Side-chain swaps in a minibinder against an SRPBCC family protein

The binder covers a largely nonpolar surface of an SRPBCC family protein from Pseudomonadota. Helices and neighboring loops present leucines, prolines and aromatic rings there, along with a few basic side chains. Nothing was tested at the bench, so the structures and all effects on binding are a model's predictions.

Target sequence: MPQFQRPRWTQKTESARLCRMQIECHAEKIFRSDVETAFDLIVDSKRFPGTFVGYGLIPSIRAIVLETPLTVGAVRRIHNSDGSVLTEHVTVLDAPTRHAYVLSGFRAPFAWLVNKGEADWLVSAAESDCMVRWSYTFTLTSSLIYPLATLLLRVFMQRAMQRCLDNMANLLAGSAANPSASA

Starting binder sequence: MRRRRLSRRERRRRARRLLRLARRHYDERAEALAAAGFDPEFLDRFFSQITEDDFATTFEDDEELEEFLEELQ

This is the structural model for those sequences.
Amino acid sequence: MPQFQRPRWTQKTESARLCRMQIECHAEKIFRSDVETAFDLIVDSKRFPGTFVGYGLIPSIRAIVLETPLTVGAVRRIHNSDGSVLTEHVTVLDAPTRHAYVLSGFRAPFAWLVNKGEADWLVSAAESDCMVRWSYTFTLTSSLIYPLATLLLRVFMQRAMQRCLDNMANLLAGSAANPSASA
Amino acid sequence: MRRRRLSRRERRRRARRLLRLARRHYDERAEALAAAGFDPEFLDRFFSQITEDDFATTFEDDEELEEFLEELQ
Repeated sequence: MPQFQRPRWTQKTESARLCRMQIECHAEKIFRSDVETAFDLIVDSKRFPGTFVGYGLIPSIRAIVLETPLTVGAVRRIHNSDGSVLTEHVTVLDAPTRHAYVLSGFRAPFAWLVNKGEADWLVSAAESDCMVRWSYTFTLTSSLIYPLATLLLRVFMQRAMQRCLDNMANLLAGSAANPSASA
Repeated sequence: MRRRRLSRRERRRRARRLLRLARRHYDERAEALAAAGFDPEFLDRFFSQITEDDFATTFEDDEELEEFLEELQ
């Protein structure tokens, strides 16, 4: 008679602190908008690139190309300022609260460090405003490069994410203000 | 006393130590990196892009910084 399963706590304990194969990045910000407005900006392939300006070694996004209608299973191409093109496979599109996707197709040098990134956006109401939380979990190519990948991701990628949210919040605040012409 | 917030000067000193430890860590493992397919010149380029100022505000508290330093051991 087989003992069916090991306790799950054994697997979690072994991997939780010593795995060194995943790195999490996160950013959050309150937007002065309703959840639908924030969510629409997050998924807008025309407006989003101007908000992701990068930081340090993380390039800005030049353009997002959506090859099919935006649905679960859709593929987006992310054209970066350094000429790289990344691929996003949409896994969750629960408007107006959650959007998730898998980022892949890195070229060197990032391909040497990461296999994929899993993004998750959460949007929740906060009175008349909303809270936007953006996370990435990066799966590394090897535990050997965990310190190097941590430097790259925590120093540069996490800051690029926060700058992106700051720009999004400013964009939404600016569009609600005076529409006066620029020079 | 659970934790002290570091001054900017103290964070810069820890960042400087961290970068030195990270560089030494990979210098000691250069052959393993090459065998795994890492371009040796990539390390020089990577570390030339990271400054003490880049790290000065990266870690929000001492606990996060200490975890990172332990991983360089």

The binder has 73 residues and four helices. Its Y26 hydrogen bonds to the target backbone at L144 and L148, while its second helix lays F42, F46 and F47 against the patch around target W112, L148 and L151. Its third helix meets target R154, V155 and R159, and its fourth covers target Y146, P147 and T150. Each mutant is built on the best design so far, the incumbent, and its swaps are kept only if it outranks that design. All swapped residues are the binder's.

The first mutant combines D39L and I50V, both in loops. D39 rests on target W112, and I50 on target F156. The pair is not predicted to move binding, and the starting design stays. The mutant has no reliable pose, so it is unclear what the leucine or the shorter valine touches.

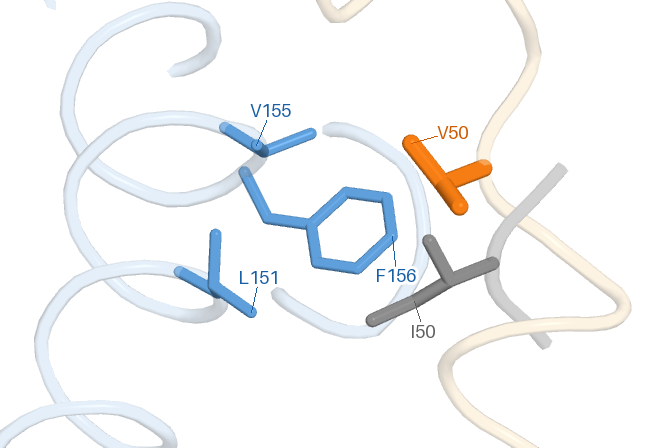
I50V near target L151, V155 and F156, with the old side chain gray, the new one orange and target residues blue. These views use one predicted model apiece and draw its polar contacts as dashes; the description keeps to bonds found in a majority of the models.

L43Y and T58R come next. L43, in the second helix, grazes target L148; T58, in the third, lies against target R154 and V155 and hydrogen bonds to R159. With these swaps, the modelled association seems to deteriorate. The placement is uncertain. An arginine may be repelled by the target's own arginines, or tyrosine may crowd the leucine's space, but the effects cannot be separated.

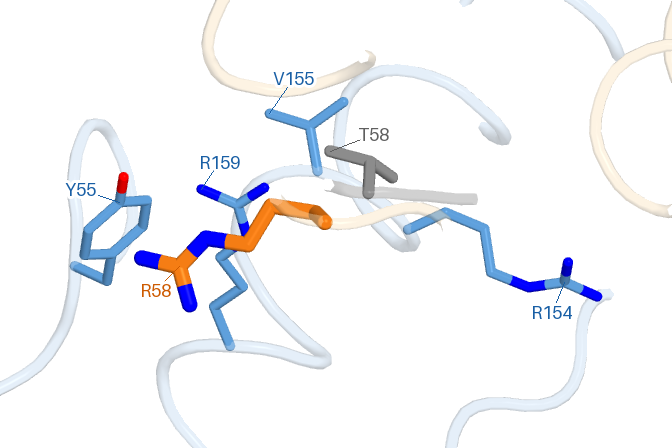
T58R, laid onto the earlier design's pose, with target Y55, R154, V155 and R159.

T57Q lengthens a third-helix residue that hydrogen bonds to target R159. If the binder undergoes this swap, the complex is expected to form about as readily. Glutamine can also accept a hydrogen bond, but the pose is too doubtful to show whether it does.

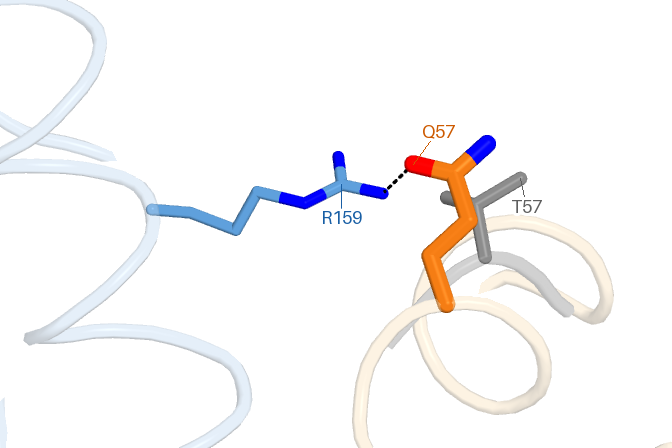
T57Q beside target R159.

T57S and T58V alter both threonines that hydrogen bond to target R159. In this mutant, predicted recognition of the target is essentially intact. S57 has no persistent contact, and V58 keeps the packing on target R154 and V155 without the hydrogen bond. Valine has nearly the shape of threonine, which suggests that fit matters more here than the bonds to R159.

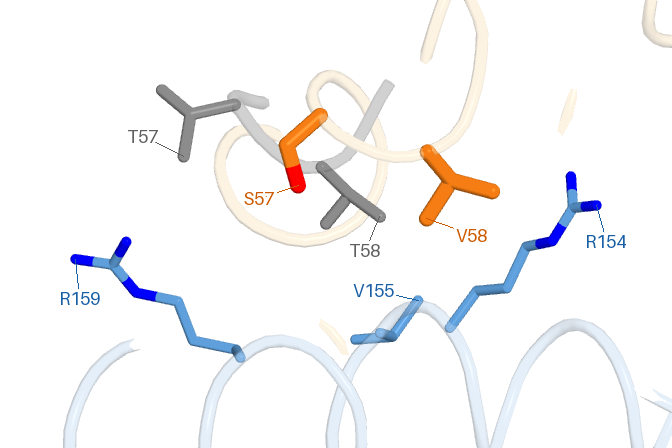
T58V and T57S with target R154, V155 and R159.

Q49E and F68Y follow. Q49, in the second helix, touches target L57, and F68, in the fourth, covers target T150 and L151. The change does not appreciably alter predicted affinity. E49 stays on L57, and Y68 adds target P147 to the ring's partners. Binder D54 gains target V155 while binder I50 loses F156. Both swaps roughly preserve shape, which probably explains the tolerance.

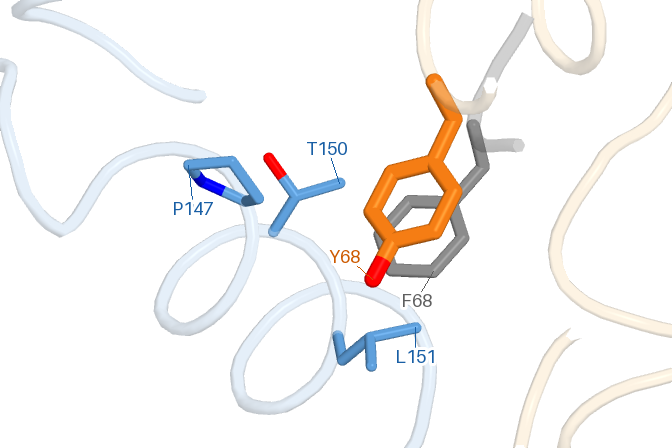
F68Y with target P147, T150 and L151.

F38K and L43E place charges at a loop residue lying on target W112 and I145 and at the leucine grazing target L148. Together they weaken the computed interaction. No dependable pose emerges. Charged groups give up water at a cost that this nonpolar patch probably cannot repay, though either swap could be responsible.

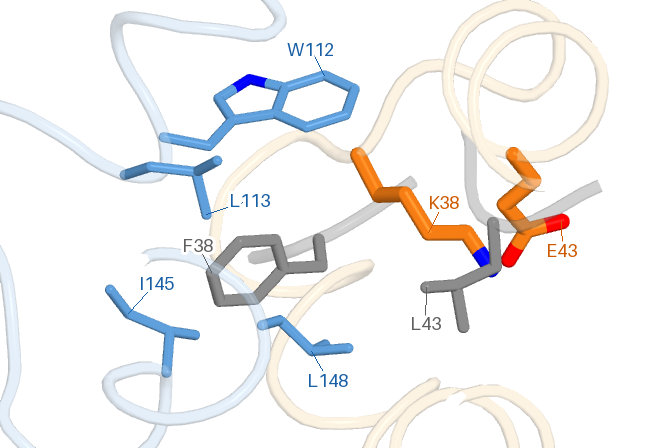
F38K and L43E with target W112, L113, I145 and L148.

F55T shrinks a third-helix ring that lies on target L151 and V155, and E67D shortens a fourth-helix residue with no lasting target contact. The pair makes little difference to predicted binding. The pose is unresolved, so this only tentatively suggests that the ring is dispensable. The starting design remains the incumbent.

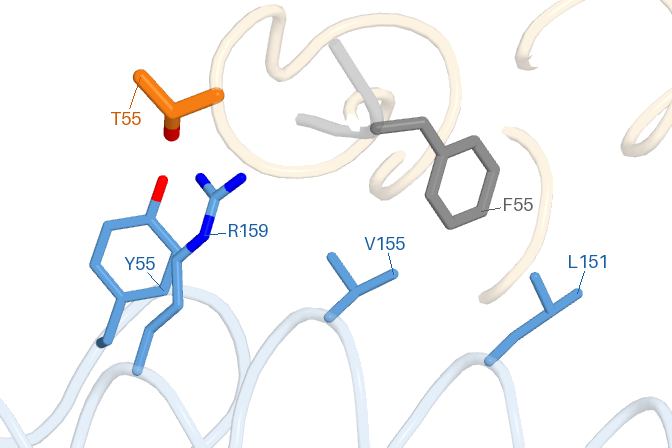
F55T, laid onto the earlier design's pose, with target Y55, L151, V155 and R159.

H25Y alters a first-helix residue that has no regular contact with the target. With this swap, the modelled association seems to improve, and the mutant becomes the incumbent. Y25 packs on target P147, while binder F42 gains target L57 and binder D54 gains V155. Aromatic rings stack well against proline, so the larger ring plausibly extends the covered surface.

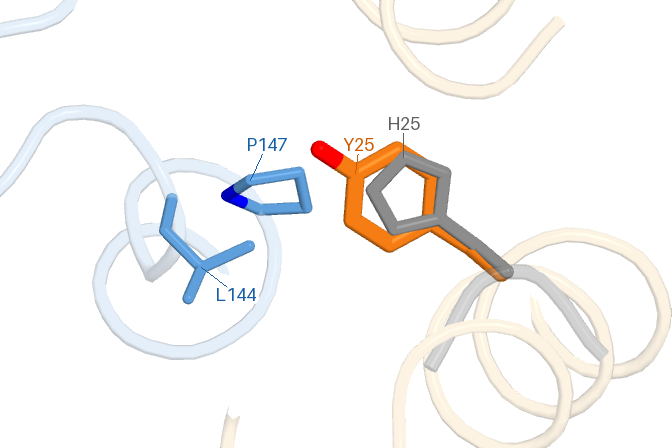
H25Y with target L144 and P147.

F42Y adds a hydroxyl to the second-helix ring that now touches target L57, P109 and W112. The resulting complex is expected to form less readily. Y42 keeps P109 and W112 but trades L57 for target L113 and L152. The likely cost is a polar group lodged among leucines, whose side chains offer no hydrogen bond.

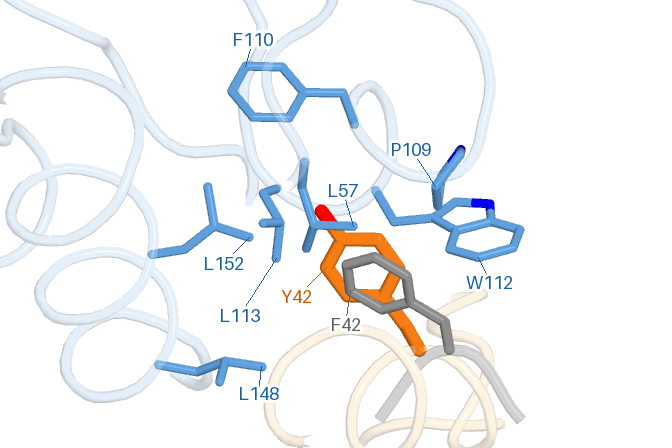
F42Y with target L57, P109, F110, W112, L113, L148 and L152.

F38R replaces the loop ring that, in the incumbent, touches target W112, L113, I145 and L148. Predicted recognition of the target is poorer. The mutant cannot be placed with confidence, but the result echoes the mutant containing F38K and suggests that this nonpolar site disfavors a long, positively charged side chain.

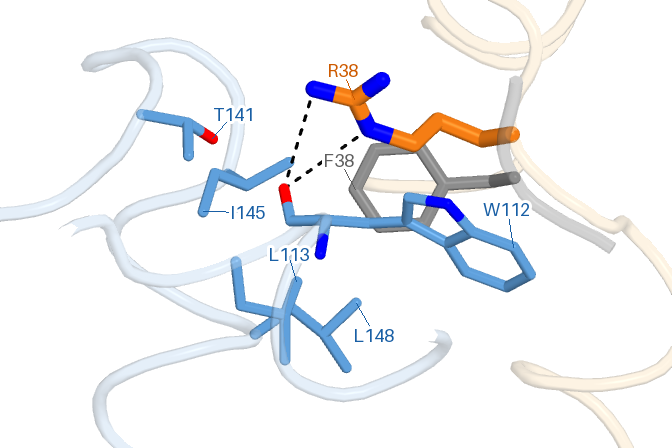
F38R with target W112, L113, T141, I145 and L148.

G37A adds a methyl group to the adjacent loop residue, which only brushes target W112. The swap decreases predicted affinity. With the pose uncertain, the contacts give no explanation; the loop may need a backbone conformation that glycine adopts more easily than alanine.

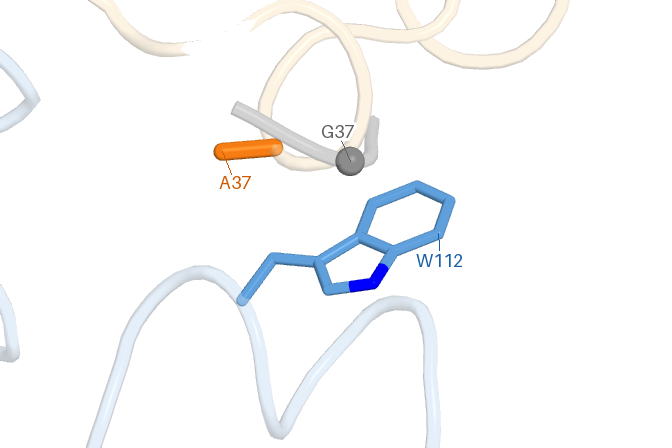
G37A beside target W112.

R5P lies in a loop near the binder's amino terminus and A56I in its third helix, and neither original residue holds a target contact. The pair weakens the modelled interaction. The new residues also stay off the target, so the contacts do not account for the loss.

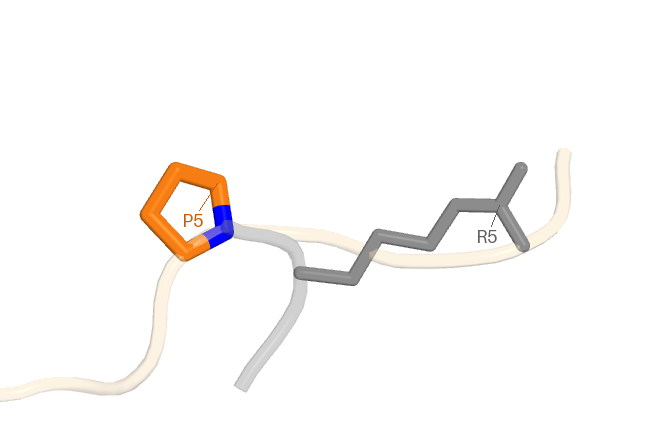
R5P, with no target residue near enough to be drawn.

F42W enlarges the ring on target L57, P109 and W112, while F68L removes the ring on target P147, T150 and L151. This combination is predicted to impair binding, and the H25Y design stays. No trustworthy pose is available. Tryptophan may overfill a site that also disfavors tyrosine, but the smaller residue at position 68 could contribute as well.

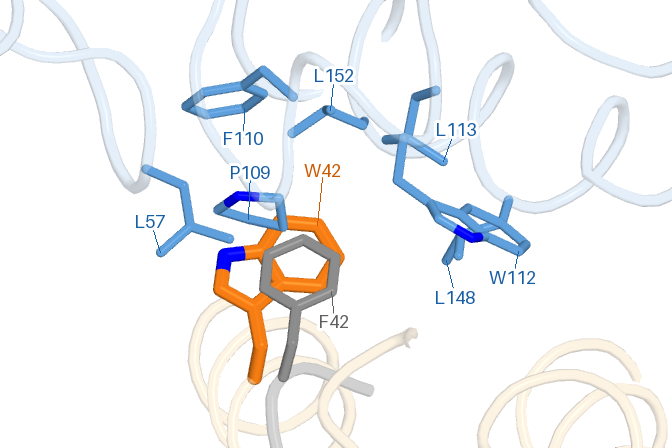
F42W with target L57, P109, F110, W112, L113, L148 and L152.

A56I returns, now with E71S. A56 is off the target, while E71, in the fourth helix, packs against target R20 and forms a salt bridge with it. With these swaps, the modelled association seems to improve greatly, and both join H25Y in the incumbent. I56 still has no steady contact, and S71 sits on target Y146 and P147. Binder F47 gains target L148 and L151, and binder I50 moves from V155 to L151, which binder L18 leaves. A small serine may let the helix settle better than the salt bridge did, although neither swap is tested alone.

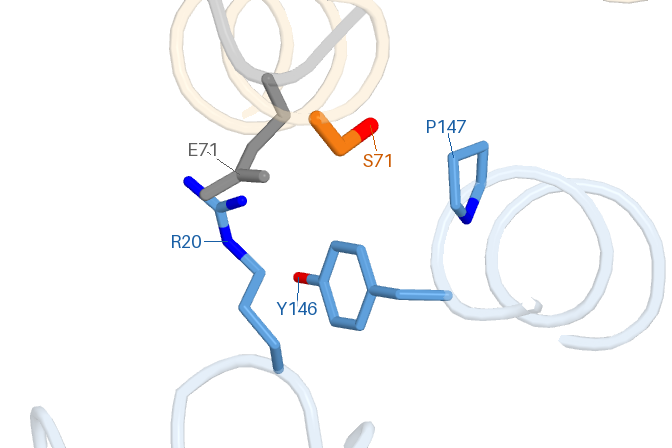
E71S with target R20, Y146 and P147.

F38V and F46L replace rings with smaller aliphatic groups. F38 now touches target W112, L113 and I145; F46, in the second helix, touches target L57, L148, L151 and L152. The complex is expected to form more readily, and both swaps are carried forward. V38 retains only W112, and L46 exchanges L151 for target F156. Binder G37 gains a backbone hydrogen bond to W112 and binder F42 reaches L113 and L148, while binder F47 loses L148. The pair appears to free room for its neighbors while staying nonpolar, unlike lysine or arginine at position 38.

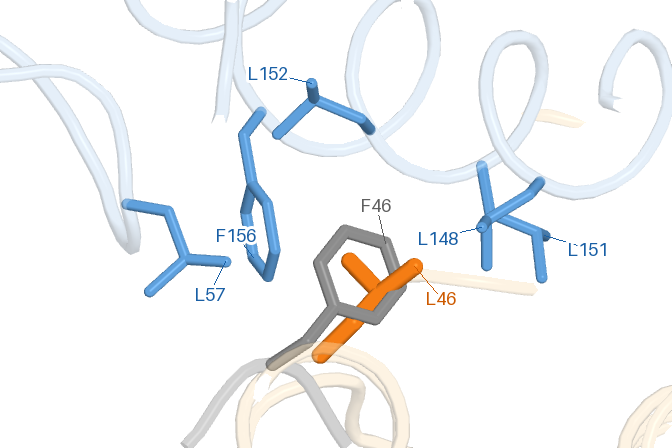
F46L with target L57, L148, L151, L152 and F156.

R29H changes a first-helix residue without a stable target contact. In this mutant, predicted recognition is far poorer, and the incumbent stays. H29 packs on target L144, but binder Y26 loses its hydrogen bond to that residue's backbone. The new contact may therefore displace a more valuable one.

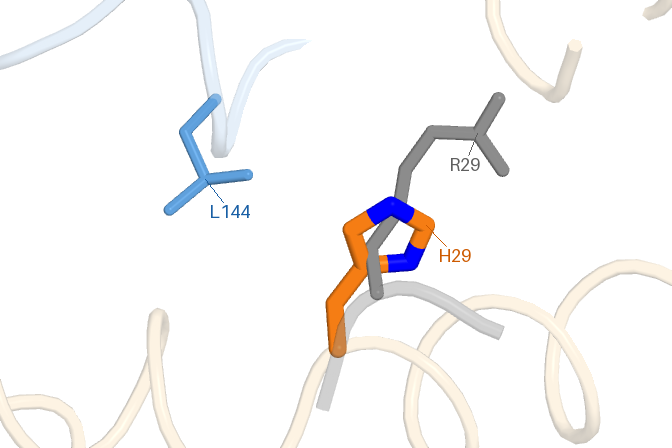
R29H beside target L144.

The best design carries H25Y, F38V, F46L, A56I and E71S. It ranks far above the start in predicted binding, and its interface is modelled with confidence.

Final binder sequence: MRRRRLSRRERRRRARRLLRLARRYYDERAEALAAAGVDPEFLDRLFSQITEDDFITTFEDDEELEEFLESLQ

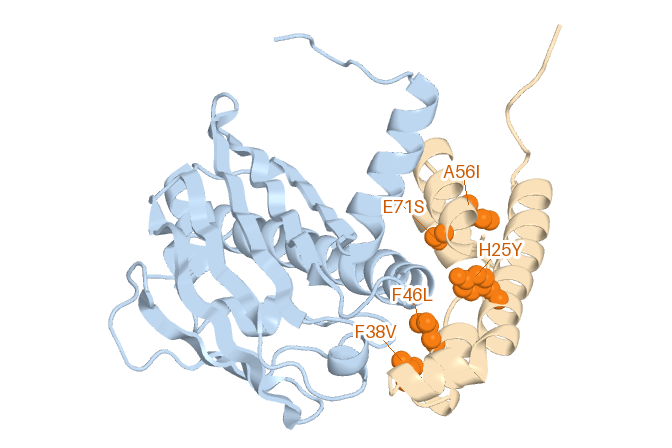
The final complex, with the target pale blue, the binder pale orange and side chains that differ from the start as orange spheres.

The predictions favor closely fitted nonpolar side chains over the target's W112 and its leucines. Binder position 42 does best with phenylalanine, accompanied by the smaller V38 and L46 and by glycine at 37. Binder F47, I50, F59 and F68 cover target L151, and Y26 hydrogen bonds to the target backbone at L144 and L148. Tyrosine is preferred to histidine at binder position 25, although its contact with target P147 does not persist in the final model. A small serine at binder position 71, introduced together with I56, suits target Y146 and P147.

At the basic edge, binder D54 forms a salt bridge with target R159, while positions 57 and 58 tolerate conservative swaps that give up their hydrogen bonds. The predictions disfavor positive charge at 38, tyrosine at 42, alanine at 37 and especially histidine at 29. Tryptophan at 42, leucine at 68, arginine at 58, tyrosine or glutamate at 43 and proline at 5 are also suspect, though each appears only alongside another swap.